Researcher: The target is a phosphotransferase from Gammaproteobacteria, or possibly one domain of it: MCLWQRVVEADERRIALQAFDHVDAAHPLRHRDRLHAVHLAEYGAQAMAVHGGLLGQAAGLAPRPGLLVALRGVTLHRDRIDDLDGPLDGEAELLVDSDTGAQYAFVIRHAGDVIAEGRAAVIHP

The starting binder is a nanobody: QLQLVESGGGLVQAGGSMRLSCAASRNIHILLNGWHRQAPGKQRELVAKIFTRSTDYADSVKGRFTISRDNTKNTVYLQMNSLKVEDTAVYYCAAISGANLETYWGQGTQVTVSS

Modelled complex:
């Protein structure tokens, strides 16, 4: 299940994305009619997964399984996100890329304000 | 549906040059273009890729092949110089779009390099 709907731009080190369905009452991550901001960590992890997938597909390799092994320094600046009018703007930047895994920094904004940030790491088994 | 239309393939003598073209629909937002090739009995391999302004090449073609993109025509090119018999393959254009990273492929164009 992909949480992002649009890629705004991407290059070998960075991806910018947008999500629009956080206000949808049928959103699968809602609990008791709210979409809690803790799920922004998954938005961040998925932003890096989209970027890693893009690089893998461009290299002509079969998609490699990625195992998320760490989320670090995750800061949430809101309690809930289902009430945010307008898109979520996500960004992931590749910090370390190796044959065995990758590390990213991510930031998620709404209306220009940072609402979540952190780092995520994957390994390729 | 996006269609990728390839052109420019054929027969060429070793040492020669050839230019492949791949045109895509104007309605698709393309994140990445690539050229891949598949020689008989081998797996498809990446030859060249272009992200906006960044390009990269397989070691076997570096210095001989050039990928470029004309955004006004929504067309990606592969200029192939100093061709070798080992370059004989079906060449495929690829385009990647959307957050789900959907890949669109051309039908392939045969490049045959004779000695």
């Amino acid at each position: 299940m992909c949480l992002w709907q649009r890629v705004v731009e991407a290059d070998e080190r960075r991806i910018a994305l947008q999500a629009f369905d956080h206000v949808d009452a049928a959103h699968p991550l809602r609990h008791r009619d709210r979409l809690h901001a803790v799920h922004l960590a998954e938005y961040g992890a998925q932003a890096m997964a989209v970027h890693g997938g893009l690089l893998g597909q461009a290299a002509g390799l079969a998609p490699r399984p990625g195992l998320l092994v760490a989320l670090r320094g995750v800061t949430l600046h809101r309690d809930r996100i289902d009430d945010l009018d307008g898109p979520l703007d996500g960004e992931a930047e590749l910090l370390v890329d190796s044959d065995t895994g990758a590390q990213y920094a991510f930031v998620i904004r709404h209306a220009g304000d940072v609402i979540a940030e952190g780092r995520a790491a994957v390994i390729h088994p | 549906q996006l269609q990728l239309v390839e052109s420019g393939g054929g027969l060429v003598q070793a040492g020669g040059s050839m230019r492949l073209s791949c045109a895509a629909s104007r309605n698709i937002h393309i994140l990445l273009n690539g050229w891949h090739r598949q020689a008989p009995g081998k797996q498809r391999e990446l030859v060249a890729k272009i992200f906006t302004r960044s390009t990269d090449y397989a070691d076997s073609v570096k210095g001989r092949f050039t990928i470029s993109r004309d955004n006004t025509k929504n067309t990606v090119y592969l200029q192939m110089n100093s061709l070798k018999v080992e370059d004989t393959a079906v060449y495929y254009c690829a385009a990647i779009s959307g957050a789900n990273l959907e890949t669109y492929w051309g039908q392939g164009t045969q490049v045959t390099v004779s000695s």

Where do they meet?

Modeller: The site combines a stretch of target strand and loop, from Gln5 to Glu12, with a helical face bearing Leu54, Leu55, Gln57 and Ala58. All three binding loops of the nanobody, CDR1 to CDR3, reach it. Numbering is sequential along each chain, with no antibody scheme. Every structure and effect on binding here is a computed prediction, and none is measured.

Researcher: Binder Ala99, in CDR3, rests against target Trp4 and Gln5. What does Ala99Asp do?

Modeller: Predicted binding is improved. Asp99 forms a salt bridge with target Arg6, which probably outweighs the contact lost between binder Phe51 and target Leu54. This mutant becomes the template, the best design so far, on which the next substitution is made and judged.

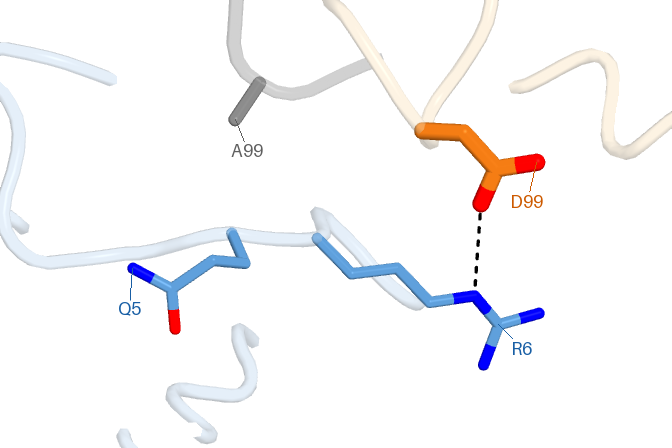
Ala99Asp near target Gln5 and Arg6, with the old binder laid onto the new pose, the old side chain gray, the new one orange and target residues blue. Here and below, any dashes link polar atoms that lie close in one sampled model; only those that persist from model to model count as bonds in the text.

Researcher: In CDR1, Leu31 touches target Val7, Glu9 and Leu54. How does Leu31Lys fare?

Modeller: It ranks far worse, and the template stays. The mutant has no reliable predicted pose. Putting a charge against Val7 and Leu54 likely costs more than nearby Glu9 could repay.

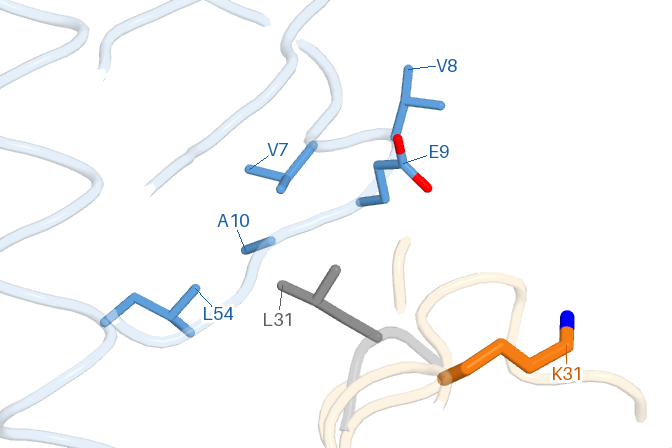
Leu31Lys laid onto the earlier design's pose, with target Val7, Glu9 and Leu54.

Researcher: Its neighbour Leu32 lies against target Leu54 and Ala58. What about Leu32Phe?

Modeller: That is predicted to strengthen binding, and it is kept. Phe32 touches only Ala58, but binder Phe51 regains target Leu54, while binder Thr52 meets target Glu9 and forms a backbone hydrogen bond with Ala10. The ring may help seat CDR2 against the strand.

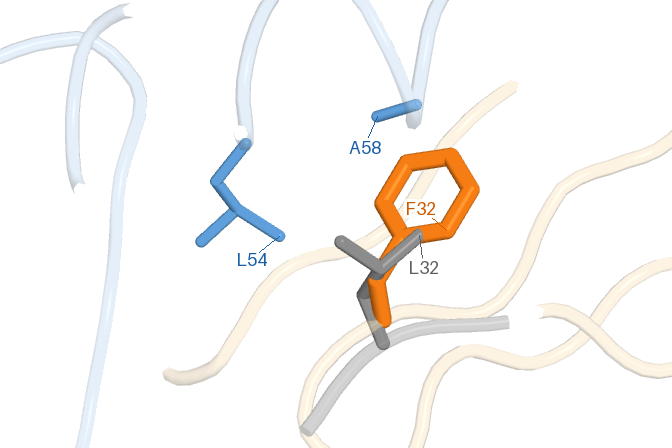
Leu32Phe beside target Leu54 and Ala58.

Researcher: Phe51 in CDR2 contacts target Ala10, Asp11, Leu54 and Leu55. What happens with Phe51Trp?

Modeller: The mutant ranks better and becomes the template. Trp51 keeps those partners, adds target Glu12 and Ala58, and hydrogen-bonds to Glu12. Its larger ring, with an NH donor, seems suited to bridging the polar stretch and the nonpolar helix. Binder Asp56 also no longer sits near the like charge of Glu12, though binder Ile96 loses touch with Leu54.

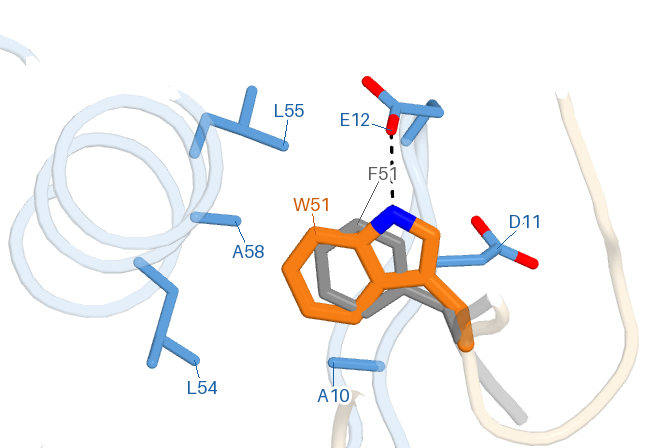
Phe51Trp among target Ala10, Asp11, Glu12, Leu54, Leu55 and Ala58.

Researcher: With binder Phe32 resting on target Ala58, how does Phe32Ile compare?

Modeller: Predicted binding is reduced, so Phe32 stays. Ile32 still reaches Ala58, and contacts appear elsewhere, including binder Leu46 with target Ala59. The contacts don't explain the drop.

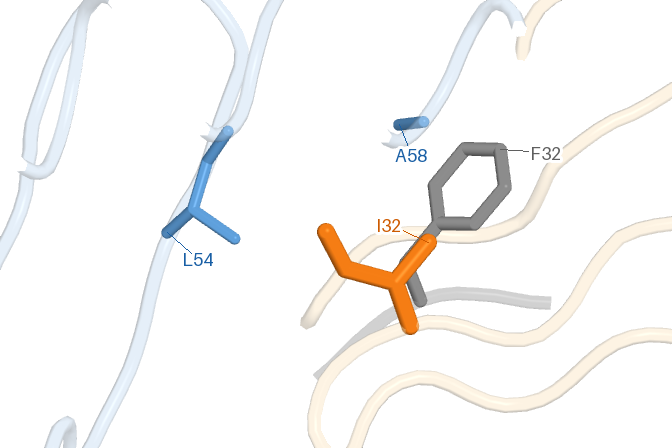
Phe32Ile beside target Leu54 and Ala58.

Researcher: His29 in CDR1 touches target Val8 and hydrogen-bonds to the backbone of Val7 and Val8. What does His29Gly do?

Modeller: Predicted binding is essentially unchanged, and the template keeps His29. Glycine makes no lasting target contact, which suggests that the histidine's bonds bring little net benefit.

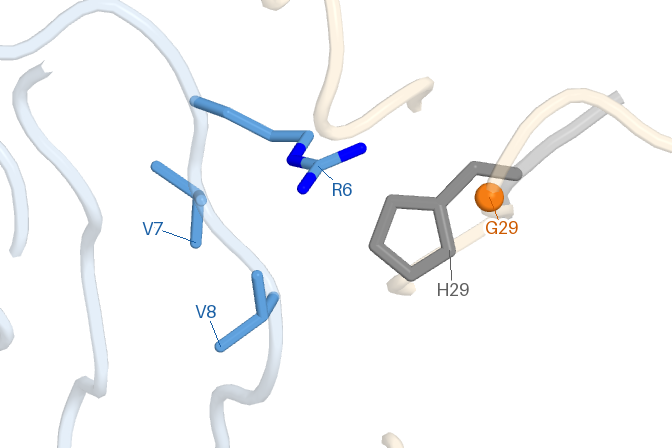
His29Gly near target Arg6, Val7 and Val8.

Researcher: Binder Trp51 spans target Ala10 to Glu12 and the helix. And Trp51Lys?

Modeller: It is predicted to weaken binding greatly, so Trp51 remains. No dependable pose emerges. Although acidic residues are close, a flexible, charged chain presumably cannot replace a broad ring against the target's leucines.

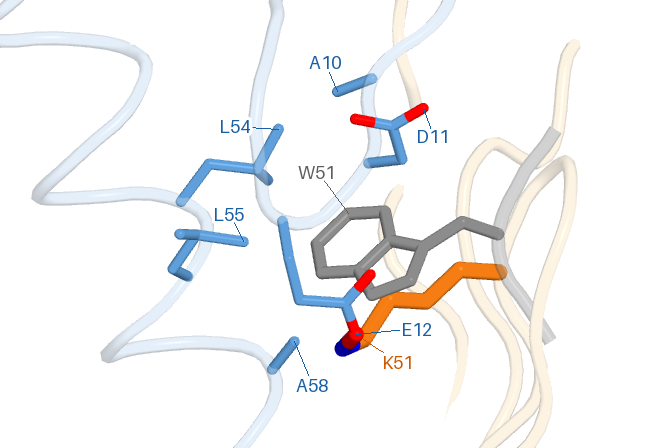
Trp51Lys among target Ala10, Asp11, Glu12, Leu54, Leu55 and Ala58.

Researcher: Binder Leu31 still contacts target Val7, Glu9 and Leu54. What about Leu31Val?

Modeller: Predicted binding is improved, and Val31 enters the template. It touches only Val7, while binder Ile96 regains Leu54. A smaller side chain that is still nonpolar may let the neighbouring loop settle closer.

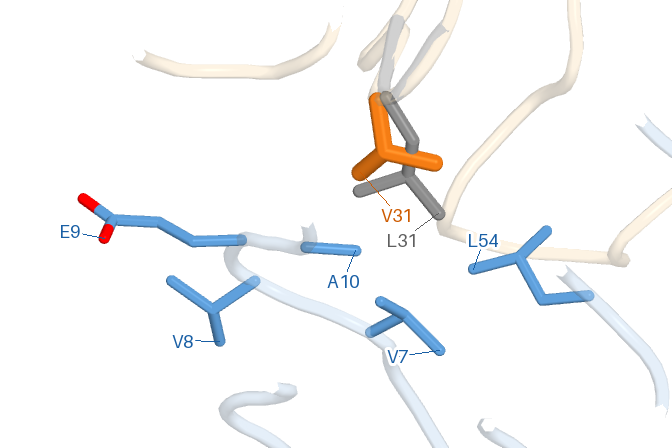
Leu31Val near target Val7, Glu9 and Leu54.

Researcher: Thr52 in CDR2 leans on target Glu9 and bonds to the Ala10 backbone through both its backbone and its side chain. How does Thr52Ser rank?

Modeller: About the same, so Thr52 stays. Serine preserves all those interactions, suggesting that threonine's methyl group is dispensable.

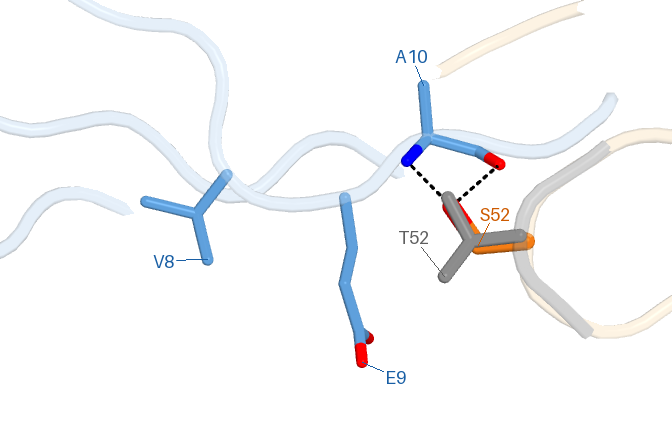
Thr52Ser alongside target Val8, Glu9 and Ala10.

Researcher: Ser97 in CDR3 has no persistent contact with the target. What does Ser97Asp do?

Modeller: It leaves predicted binding about level and is not kept. Asp97 finds no partner either, so its charge is probably too distant to matter.

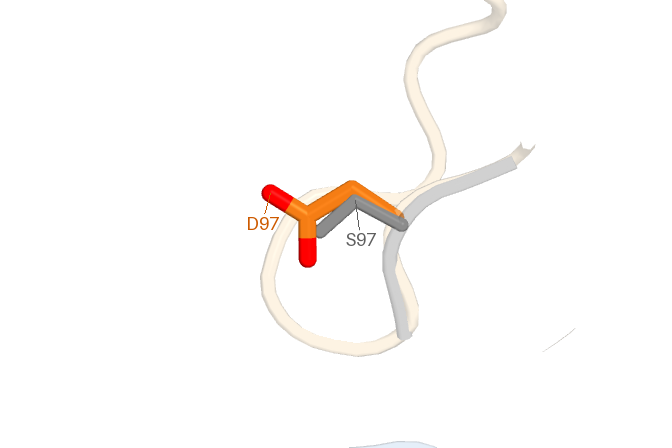
Ser97Asp, with no target residue close enough to be drawn.

Researcher: Binder Gly98 shares a backbone hydrogen bond with target Val7. What happens with Gly98Val?

Modeller: Predicted binding is sharply reduced, and Gly98 is retained. Val98 only grazes Val7, the backbone bond is gone, and binder His29 loses its contacts with target Val7 and Val8. The close approach to the strand probably depends on glycine's small size or backbone freedom.

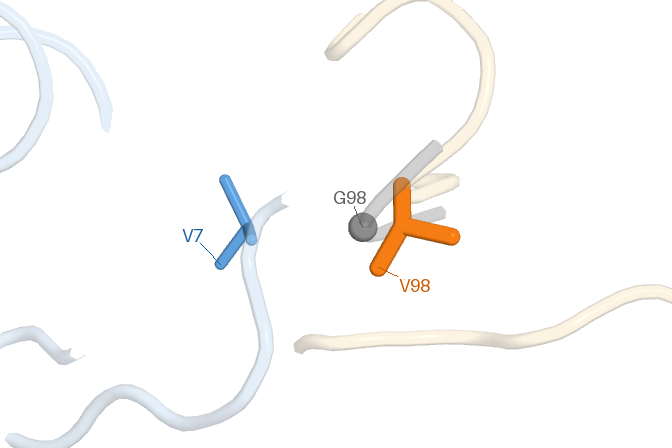
Gly98Val next to target Val7.

Researcher: Binder Phe32 still sits on target Ala58. How does Phe32Leu, restoring the starting residue, fare in this template?

Modeller: It ranks worse and is set aside. Leu32 touches Ala58, but binder Thr52 loses its bonds to target Ala10, binder Ile96 leaves Ala58, and binder Asp56 again approaches target Glu12. This fits the idea that the ring helps position the other loops.

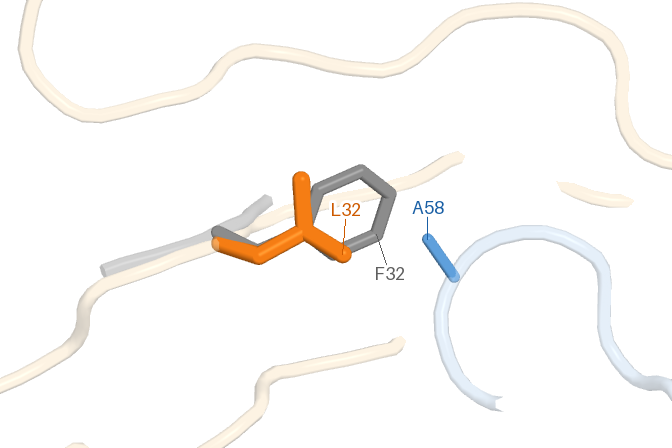
Phe32Leu beside target Ala58.

Researcher: Binder His29 now touches target Arg6 and Val8, and bonds to the backbone of Val7 and Val8. What about His29Asn?

Modeller: Predicted binding is effectively unchanged, and so His29 stays. Asn29 keeps just the bond to Val7. As with glycine, the lost contacts appear to matter little.

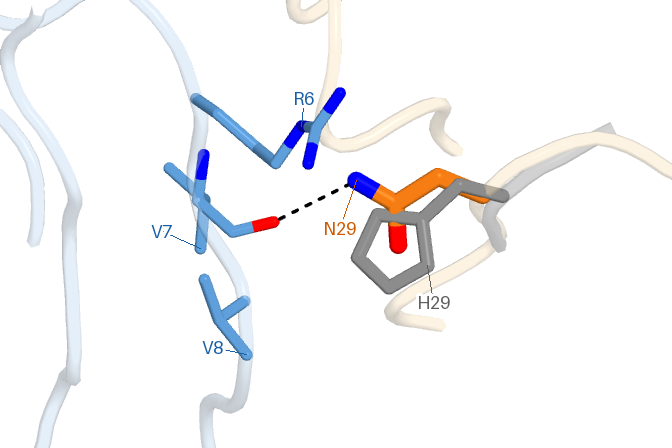
His29Asn near target Arg6, Val7 and Val8.

Researcher: Binder Asp99 has its salt bridge to target Arg6. How does Asp99Asn compare?

Modeller: It ranks level with the template, which keeps Asp99. Asn99 hydrogen-bonds to Arg6, so the advantage over alanine may come from giving the arginine a polar partner, charged or not.

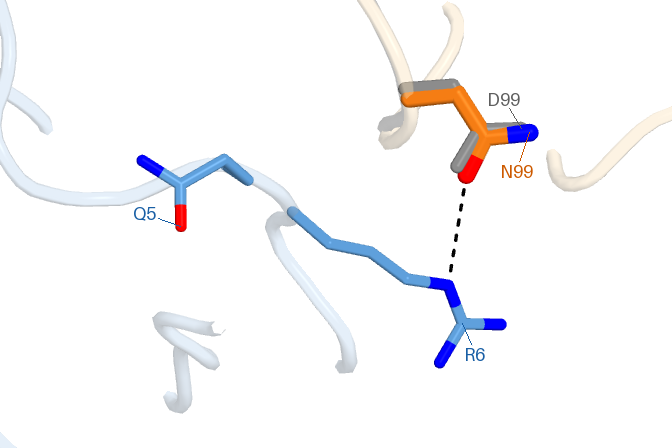
Asp99Asn near target Gln5 and Arg6.

Researcher: With Val31 in the template and Phe32 against target Ala58, what does Phe32Ile do now?

Modeller: It ranks far worse, leaving Phe32 in place. Ile32 reaches target Leu54 and Ala58, while binder Trp51 loses both. New contacts from binder Leu46 to target Ala59 and binder Arg53 to target Asp11 evidently do not compensate. Isoleucine also ranks worse in the earlier template without disturbing Trp51, so the shared cause may be the loss of the ring's shape.

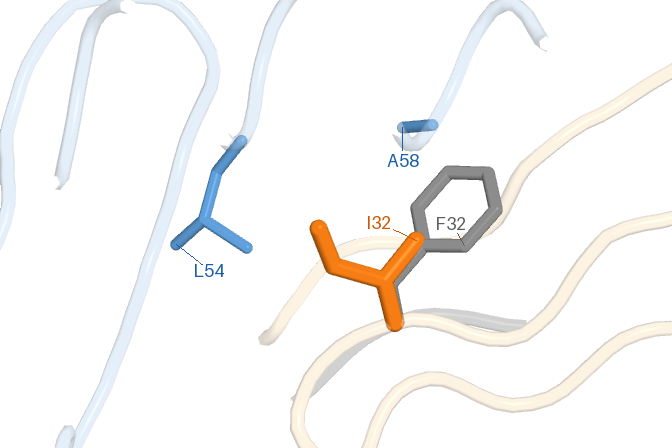
Phe32Ile with target Leu54 and Ala58.

Researcher: Binder Thr52 still touches target Glu9 and bonds to Ala10. And Thr52Ile?

Modeller: Predicted binding is about unchanged, and the template stands. Ile52 keeps the Glu9 contact but loses the bonds to Ala10. They therefore seem dispensable, and their loss alone is unlikely to explain the Phe32Leu result.

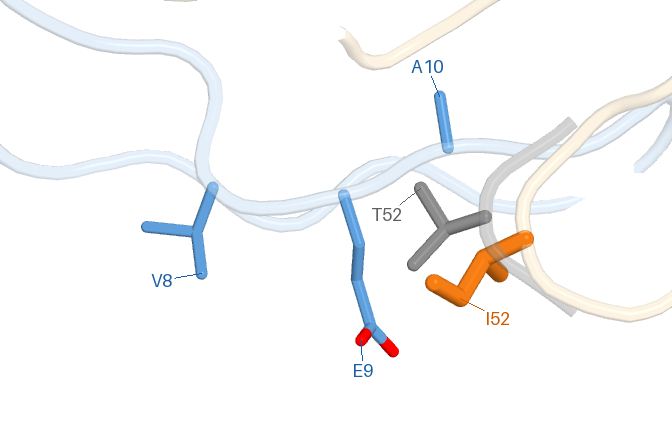
Thr52Ile alongside target Val8, Glu9 and Ala10.

Researcher: Arg53 in CDR2 forms a salt bridge with target Glu9. What does Arg53Tyr do?

Modeller: The mutant ranks about the same and is not carried forward. Tyr53 hydrogen-bonds to Glu9, lies against it and target Asp11, and bonds to Asp11 through its own backbone. These interactions may offset the lost charge pair, or the position may simply contribute little.

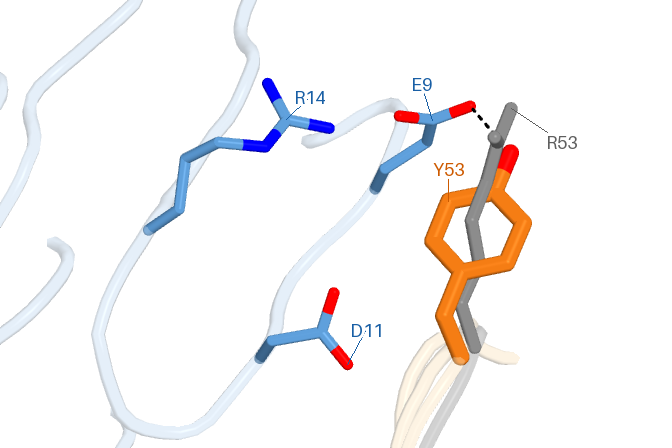
Arg53Tyr near target Glu9, Asp11 and Arg14.

Researcher: Which design ranks best overall?

Modeller: The one carrying Leu31Val + Leu32Phe + Phe51Trp + Ala99Asp. It ranks far better than the start and has a confidently predicted interface. Its sequence is: QLQLVESGGGLVQAGGSMRLSCAASRNIHIVFNGWHRQAPGKQRELVAKIWTRSTDYADSVKGRFTISRDNTKNTVYLQMNSLKVEDTAVYYCAAISGDNLETYWGQGTQVTVSS

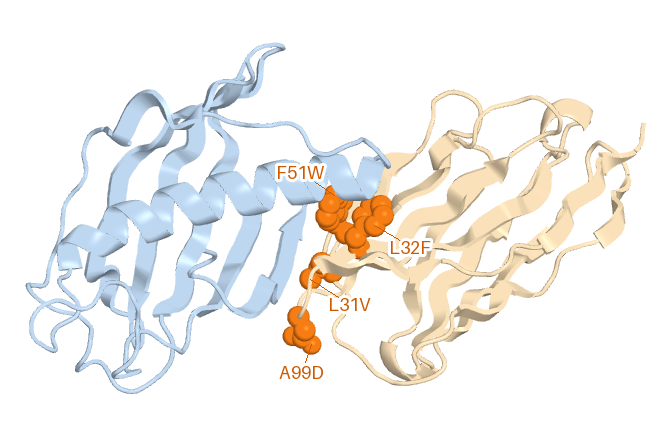
The whole final complex, with the target pale blue, the binder pale orange and side chains that differ from the start as orange spheres.

Researcher: What does this target want from a binder?

Modeller: The predictions favor aromatic rings against the target helix: phenylalanine at binder position 32, on Ala58, and tryptophan at 51, reaching from the helix to target Glu12. Along the strand, they favor a small nonpolar residue at binder position 31, glycine at 98 for backbone pairing with target Val7, and aspartate or asparagine at 99 facing target Arg6.

Binder positions 29, 52, 53 and 97 tolerate the substitutions tried. Binder Lys49 pairs with target Glu12, and binder Ile96, Leu101 and Thr103 meet target Gln57, but no mutant tests their importance. The predictions argue against lysine at 31 or 51, leucine or isoleucine at 32, and valine in place of Gly98.